# Exploring a minibinder's interface with cytochrome c

The target is a cytochrome c from Sedimenticola, a member of a family of heme proteins.

Target sequence: MKKWFTQSLLASCLTGSLCYSASLIASESIQGAIDFRESVMTTFKWYLQPMGAMAKDKIPFDAALFSSRAEGLANATRLDVTEGFPEGSDEDTEALPKIWQNWDDFKSKYQVLQKEAAELQRVAAMGDEAAMKAQFGKTAKTCGGCHKAYRKKK

The site spans helices and adjoining loops, where alanines and glycines lie among charged residues, mostly lysines. The binder has 92 residues.

Starting binder: DDDDGLTMKEFGLKIIKEFKEFAKKKNYKGYVIDEADFFIKKVEKAPDDGLAEVYAIYYQFMEIMDYDPDDPMVQEAEKLADRIDDYLDKHD

This is the structural model for those sequences.
């Protein structure tokens, strides 16, 4: 009798551990995707911010700093942020559920950002301040377009 | 409201002057007016067609739009940003 109860308790503990671990892994996968996409968006803001300040003449224009941040943005946008949007990852976030109803459009809008960020890096390498500021504005506009379509208003 | 017939500079001036008049009517603080005046001067002094200056105004409104959506300034920035968005899609 004791031997059978001990084996049953160990099997229940192991089964409970596996269920708990599987549930924790599944929860971390969705939250991990949310954390990934939010971290990527924060990374974009980091590179955009000094270029935006220069575009508004809040700080003096510095072609070397601008080019460095444009390169950083182009590199960061090579990450596919749409991998951070698994279906079901909208709960308790700013993401609208229509992302998954319009997935091809959502991906296409991100691809436009990737293209404009690459163009921004190319234009920045040429050193024309007016062209650099205009292309920055165009790149930033693609962020606004995606947010308007797929992000909840606060 | 005939934004489509305006040059880039005329459009930029129209937009930022409308924002300035909104801010005055709502009694927003003087630094909001000073910011609007700063952008007016930027557009007036633009060495070319003012494309970069219109994008700078647009980016300023995008930053305002990150604040409380119940703030009348945020609502006005959104409306003006939508007009800039449409104008730039047609003229850039």
């Amino acid at each position: 009798m004791k031997k059978w109860f001990t084996q049953s308790l160990l099997a229940s503990c192991l089964t409970g551990s596996l269920c708990y671990s599987a549930s924790l892994i599944a929860s971390e996968s969705i939250q991990g995707a949310i954390d990934f996409r939010e971290s990527v968006m924060t990374t974009f803001k980091w590179y955009l911010q000094p270029m935006g300040a220069m575009a508004k003449d809040k700080i003096p224009f510095d072609a070397a700093l601008f080019s460095s941040r444009a390169e950083g943005l182009a590199n960061a946008t090579r990450l596919d942020v749409t991998e951070g949007f698994p279906e079901g990852s909208d709960e308790d976030t700013e993401a609208l559920p229509k992302i998954w109803q319009n997935w091809d459009d959502f991906k296409s809008k991100y691809q436009v950002l990737q293209k404009e960020a690459a163009e921004l890096q190319r234009v920045a390498a040429m050193g024309d301040e007016a062209a650099m500021k205009a292309q920055f504005g165009k790149t930033a506009k693609t962020c606004g377009g995606c947010h308007k379509a797929y992000r909840k208003k606060k | 409201d005939d934004d489509d017939g305006l040059t880039m500079k005329e459009f930029g001036l129209k937009i930022i002057k409308e924002f300035k008049e909104f801010a005055k009517k709502k009694n927003y603080k003087g630094y909001v007016i000073d910011e609007a005046d700063f952008f007016i001067k930027k557009v007036e002094k633009a060495p070319d067609d003012g494309l970069a200056e219109v994008y700078a105004i647009y980016y300023q409104f995008m930053e305002i739009m990150d604040y409380d959506p119940d703030d009348p300034m945020v609502q006005e920035a959104e409306k003006l940003a939508d007009r800039i968005d449409d104008y730039l899609d047609k003229h850039d």

However plausible they seem, all structures and binding effects here are computed, not measured. Each variant mutates the incumbent, the best binder so far.

## 1. D66->E

Q: Binder D66, in helix 3, forms a salt bridge with target R151. Does the D66->E variant bind more tightly than the incumbent does?

A: Yes, more tightly in the prediction, and it becomes the incumbent. E66 makes the same salt bridge, so the contacts alone do not explain the gain. The longer side chain may reach its partner with less strain.

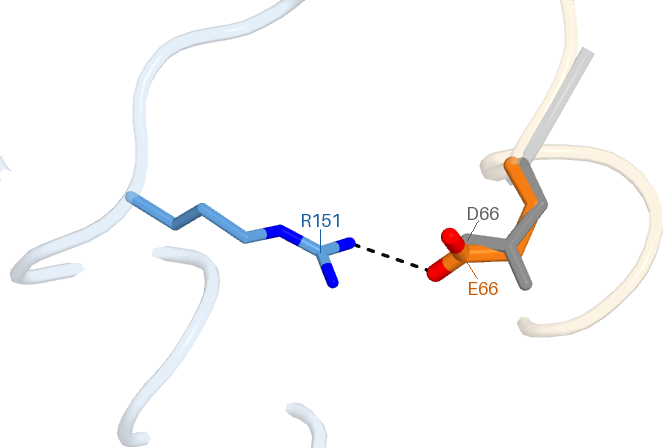
D66->E is shown with the old side chain gray, the new one orange and target R151 blue. Each close-up shows one of several predicted models, with close polar atoms joined by dashes; the text counts only contacts that most of the models share.

## 2. L51->Y

Q: Binder L51, in helix 3, rests against target A134. With L51->Y, does the binder become less sticky toward the target?

A: Yes, it is predicted to be far less sticky, so L51 stays. Y51 still meets A134, but binder Y55 loses that contact, while binder M62 picks up target C143 and G144. The bulky ring probably shifts how helix 3 sits.

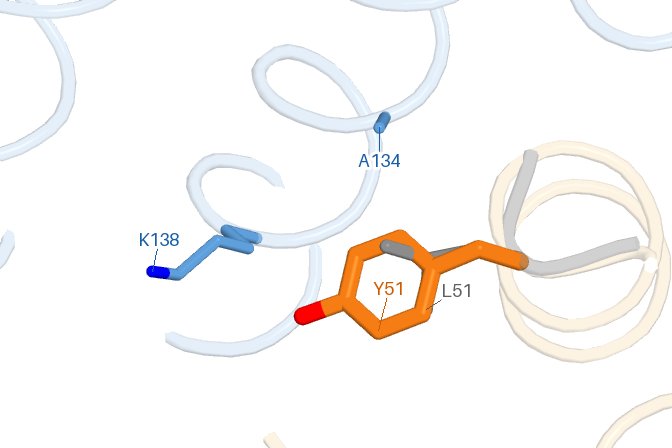
L51->Y is shown with target A134 and K138.

## 3. Y58->W

Q: Binder Y58, in helix 3, lies against target K141. Does Y58->W cost anything in binding?

A: Yes, predicted binding falls, and the incumbent stands. W58 touches target A140 as well as K141. However, binder M62 loses A140, binder P69 loses target K153, and binder D85 loses its salt bridge to K141. The larger ring seems to gain its contact at the expense of others.

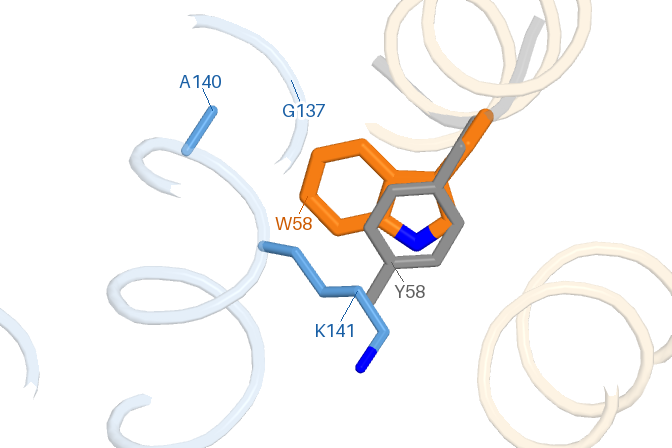
Y58->W is shown with target G137, A140 and K141.

## 4. Y55->R

Q: Binder Y55, in helix 3, covers target A134, G137 and K138. With Y55->R, is binding tightened or loosened?

A: Greatly loosened, according to the prediction, so Y55 stays. R55 keeps only G137. Among other shifts, binder L51 leaves target A134 and binder M62 moves from target A140 to G144. A flat ring likely suits the shallow alanine and glycine surface, whereas arginine covers it poorly and brings positive charge near lysines.

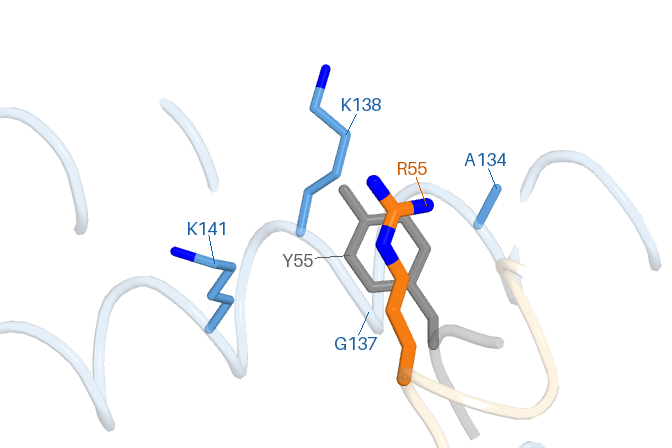
Y55->R is shown with target A134, G137, K138 and K141.

## 5. P69->S

Q: Binder P69, in a loop, touches target K153 and K154. Does P69->S strengthen the binder's hold?

A: Yes, it strengthens predicted binding, and S69 is carried forward. Serine stays against K153, and models of the new incumbent also show a hydrogen bond to the K154 backbone, though not consistently. Proline restricts backbone geometry, so removing it may let the loop settle more comfortably.

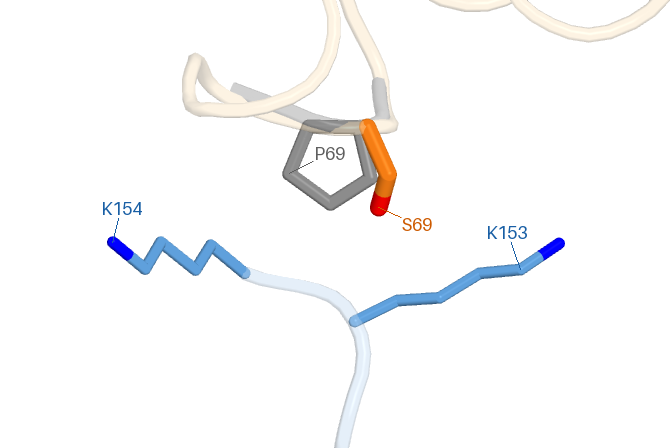
P69->S is shown with target K153 and K154.

## 6. F38->W, D82->I and D89->E

Q: Binder F38, in helix 2, grazes target K56 and D57. In helix 4, binder D82 and D89 form salt bridges with target K148 and K141, respectively. Is it true that F38->W, D82->I and D89->E together would leave binding unaffected?

A: No, binding is expected to drop, and none is kept. W38 leans on target D57 and K58, E89 retains its salt bridge, and I82 touches K148 without pairing charges. Losing that pair is a plausible cost, but the mutations' effects cannot be separated.

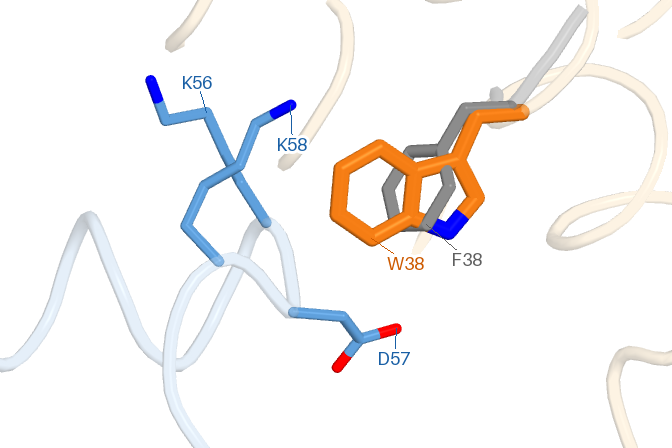
F38->W is shown with target K56, D57 and K58.

## 7. M62->D

Q: Binder M62, in helix 3, sits against target A140. Does the M62->D variant bind more tightly than the incumbent does?

A: No, less tightly as modelled, so M62 stays. D62 only brushes target G144, and binder K42 no longer nestles against target D57. Aspartate is probably too short and too costly to strip of water to replace methionine on this nonpolar patch.

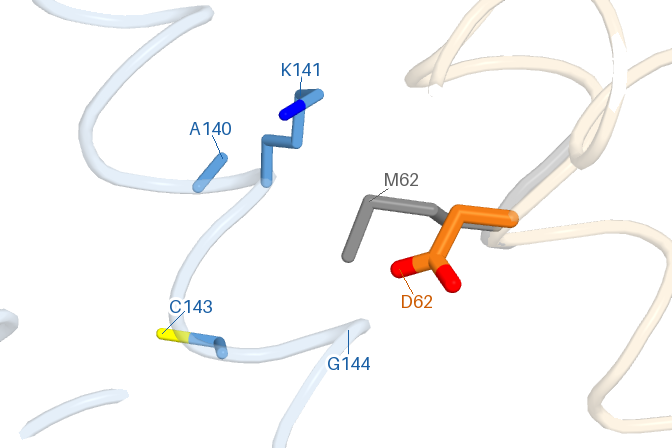
M62->D is shown with target A140, K141, C143 and G144.

## 8. F38->H, K42->Y and Y58->H

Q: Binder F38 skims target K56 and D57. Binder K42, also in helix 2, touches both and forms a salt bridge with D57, but lies near the like charge of target K133. Binder Y58 meets target K141. With F38->H, K42->Y and Y58->H, does the binder become less sticky?

A: No, it is predicted to become stickier, and all three mutations enter the incumbent. H38 hydrogen-bonds to the target's K56 backbone and contacts its D57 and K58. Y42 lies along target A55, K56 and D57, hydrogen-bonding to the A55 backbone and to K133. H58 keeps K141, which binder M62 now touches too. New hydrogen bonds and reduced repulsion may both help, but no single mutation can take the credit.

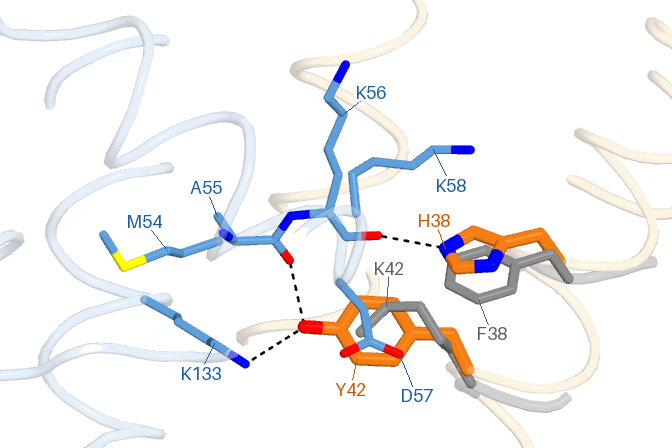
K42->Y and F38->H are shown with target M54, A55, K56, D57, K58 and K133.

## 9. H38->Q

Q: Binder H38 hydrogen-bonds to the target's K56 backbone and touches its D57 and K58. Does H38->Q cost anything in binding?

A: No apparent cost; computed binding holds, though without a gain H38 stays. Q38 hydrogen-bonds to target K58 instead, and binder E66 gains a salt bridge with target K154. One set of polar contacts may compensate for another.

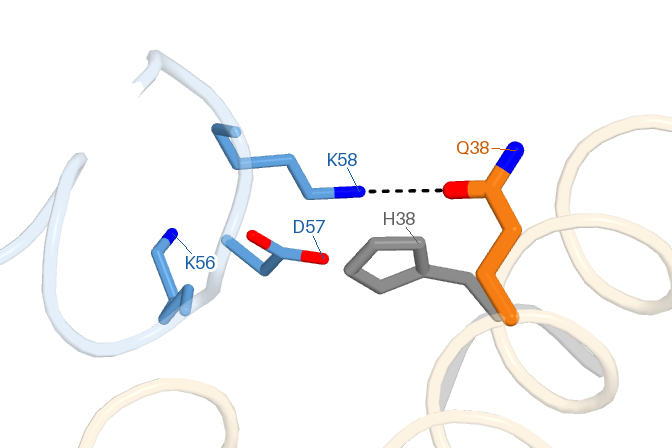
H38->Q is shown with target K56, D57 and K58.

## 10. E35->D, Y42->L and S69->A

Q: Binder E35, in helix 2, pairs with target K58. Binder Y42 contacts target A55, K56, D57 and K133, while binder S69 meets target K153 and K154. With E35->D, Y42->L and S69->A, is binding tightened or loosened?

A: Seemingly neither, in the prediction, and the incumbent stands. D35 keeps the salt bridge. A69 touches K153 and hydrogen-bonds with K154, backbone to backbone. L42 retains only D57, suggesting that tyrosine's hydrogen bonds are dispensable, unless the other mutations mask their loss.

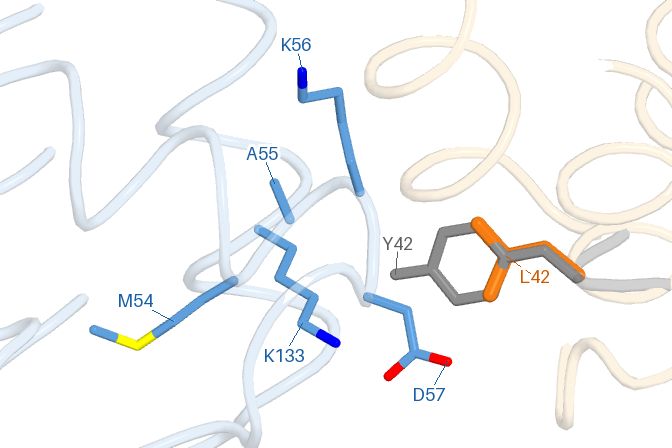
Y42->L is shown with target M54, A55, K56, D57 and K133.

## 11. S69->E

Q: Binder S69 touches target K153 and hydrogen-bonds to the target's K154 backbone. Does S69->E strengthen the binder's hold?

A: No, modelled binding stays roughly where it was, and S69 remains. E69 keeps K153 but loses the hydrogen bond and forms no salt bridge. The earlier gain here may therefore owe more to removing proline than to adding serine.

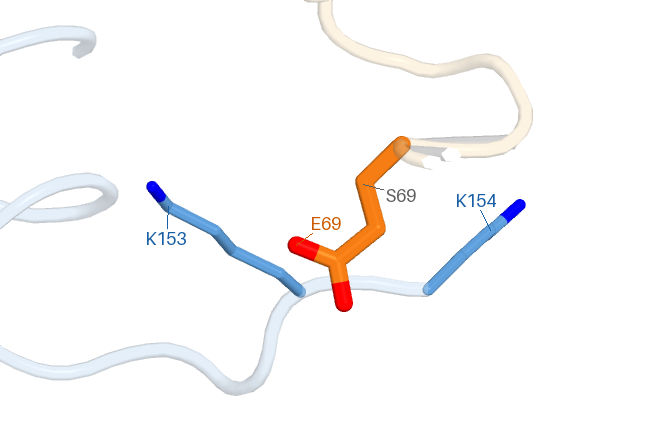
S69->E is shown with target K153 and K154.

## 12. D85->A

Q: Binder D85, in helix 4, lies against target K141 and forms a salt bridge with it. Is it true that D85->A would leave binding unaffected?

A: Yes, predicted binding is essentially unaffected, and D85 stays. A85 hardly reaches K141. Binder D89 also pairs with that lysine, which may make the lost salt bridge redundant.

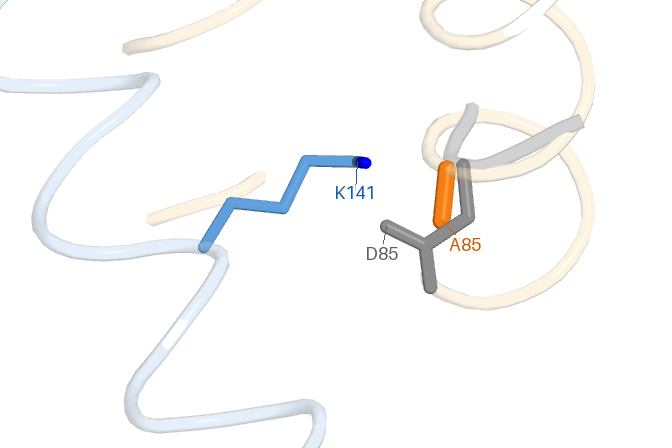
D85->A is shown with target K141.

## 13. E66->Q

Q: Binder E66 forms a salt bridge with target R151. Does the E66->Q variant bind more tightly than the incumbent does?

A: No, about as tightly in the prediction, so E66 remains. Q66 makes only glancing contact with target R151 and K154. Since glutamine shares glutamate's length but not its charge, the earlier advantage over aspartate may reflect size or greater compatibility with a helix.

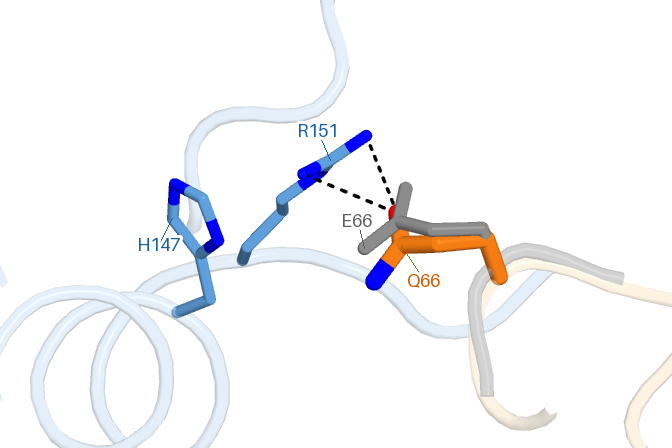
E66->Q is shown with target H147 and R151.

## 14. D2->E, I16->M and D85->S

Q: Binder D2, in a loop, and I16, in helix 1, have no lasting contact with the target, while binder D85 pairs with target K141. With D2->E, I16->M and D85->S, does the binder become less sticky?

A: No, it is computed to be about equally sticky, and none is kept. E2 and M16 still find no regular partner on the target. S85 hydrogen-bonds to K141, perhaps standing in for the salt bridge.

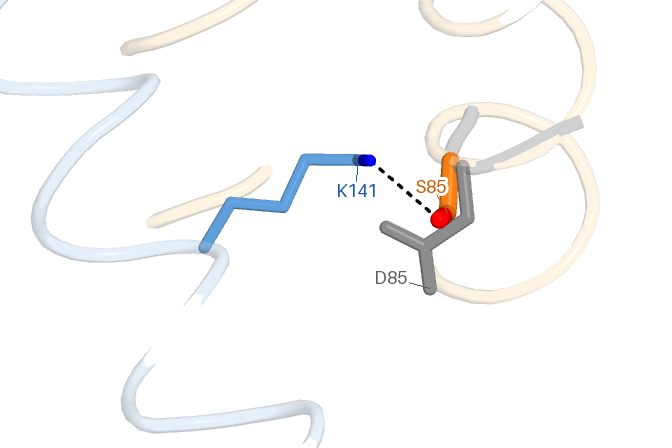
D85->S is shown with target K141.

## 15. D85->S

Q: Binder D85 still forms its salt bridge with target K141. Does D85->S alone cost anything in binding?

A: No, predicted binding holds, and the incumbent stands. S85 again hydrogen-bonds to K141, and binder E78 gains a salt bridge with target K148. Together with the alanine variant, this suggests that position 85 needs no charge.

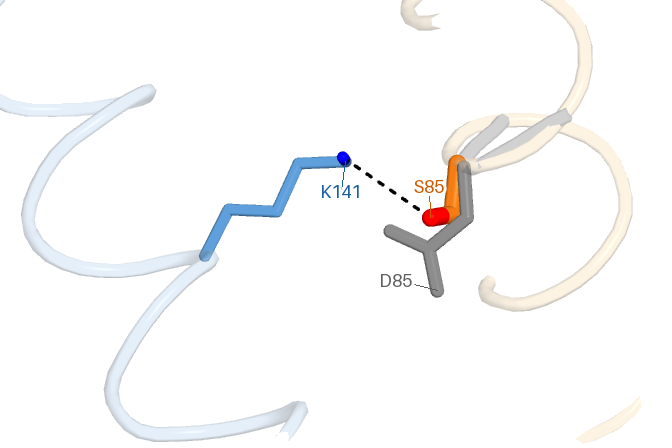
D85->S is shown beside target K141.

## The resulting design

The best design is variant 8, which carries F38->H, K42->Y, Y58->H, D66->E and P69->S. It is predicted to bind far better than the starting binder, and its interface is modelled with confidence.

Final binder: DDDDGLTMKEFGLKIIKEFKEFAKKKNYKGYVIDEADHFIKYVEKAPDDGLAEVYAIHYQFMEIMEYDSDDPMVQEAEKLADRIDDYLDKHD

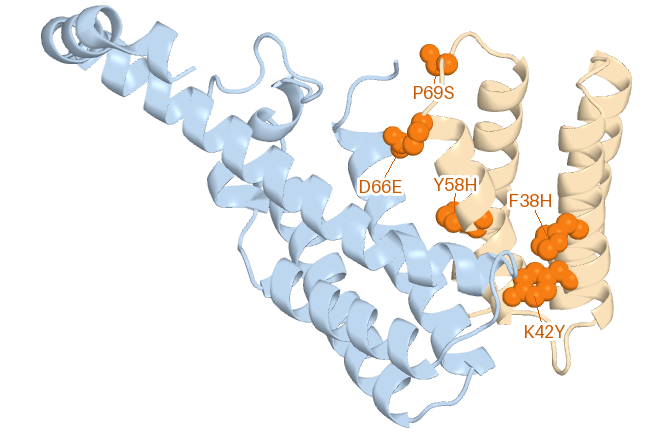
The final complex shows the target in pale blue and the binder in pale orange, with side chains that differ from the start as orange spheres.

## What this target wants from a binder

The predictions favor a closely fitted helix 3, with binder L51, Y55 and M62 laying nonpolar and aromatic surfaces over target A134, G137 and A140. Binder position 58 accommodates tyrosine or, alongside other mutations, histidine. Binder Y59, Q60 and E63 all engage target K56, although no variant tests them.

Around this core, the predictions favor the combination that puts a hydrogen-bonding side chain at binder position 38 and an uncharged one at 42. Glutamate or glutamine suits 66, and serine or glutamate suits 69. Binder acids at 35, 78, 82 and 89 pair with target lysines, but not every salt bridge appears necessary: those at 66 and 85 can each go with little predicted effect.

The predictions argue against extra bulk at binder positions 51 and 58, arginine at 55, aspartate at 62 and proline at 69. Removing the acid at 82 is suspect, though never tested alone.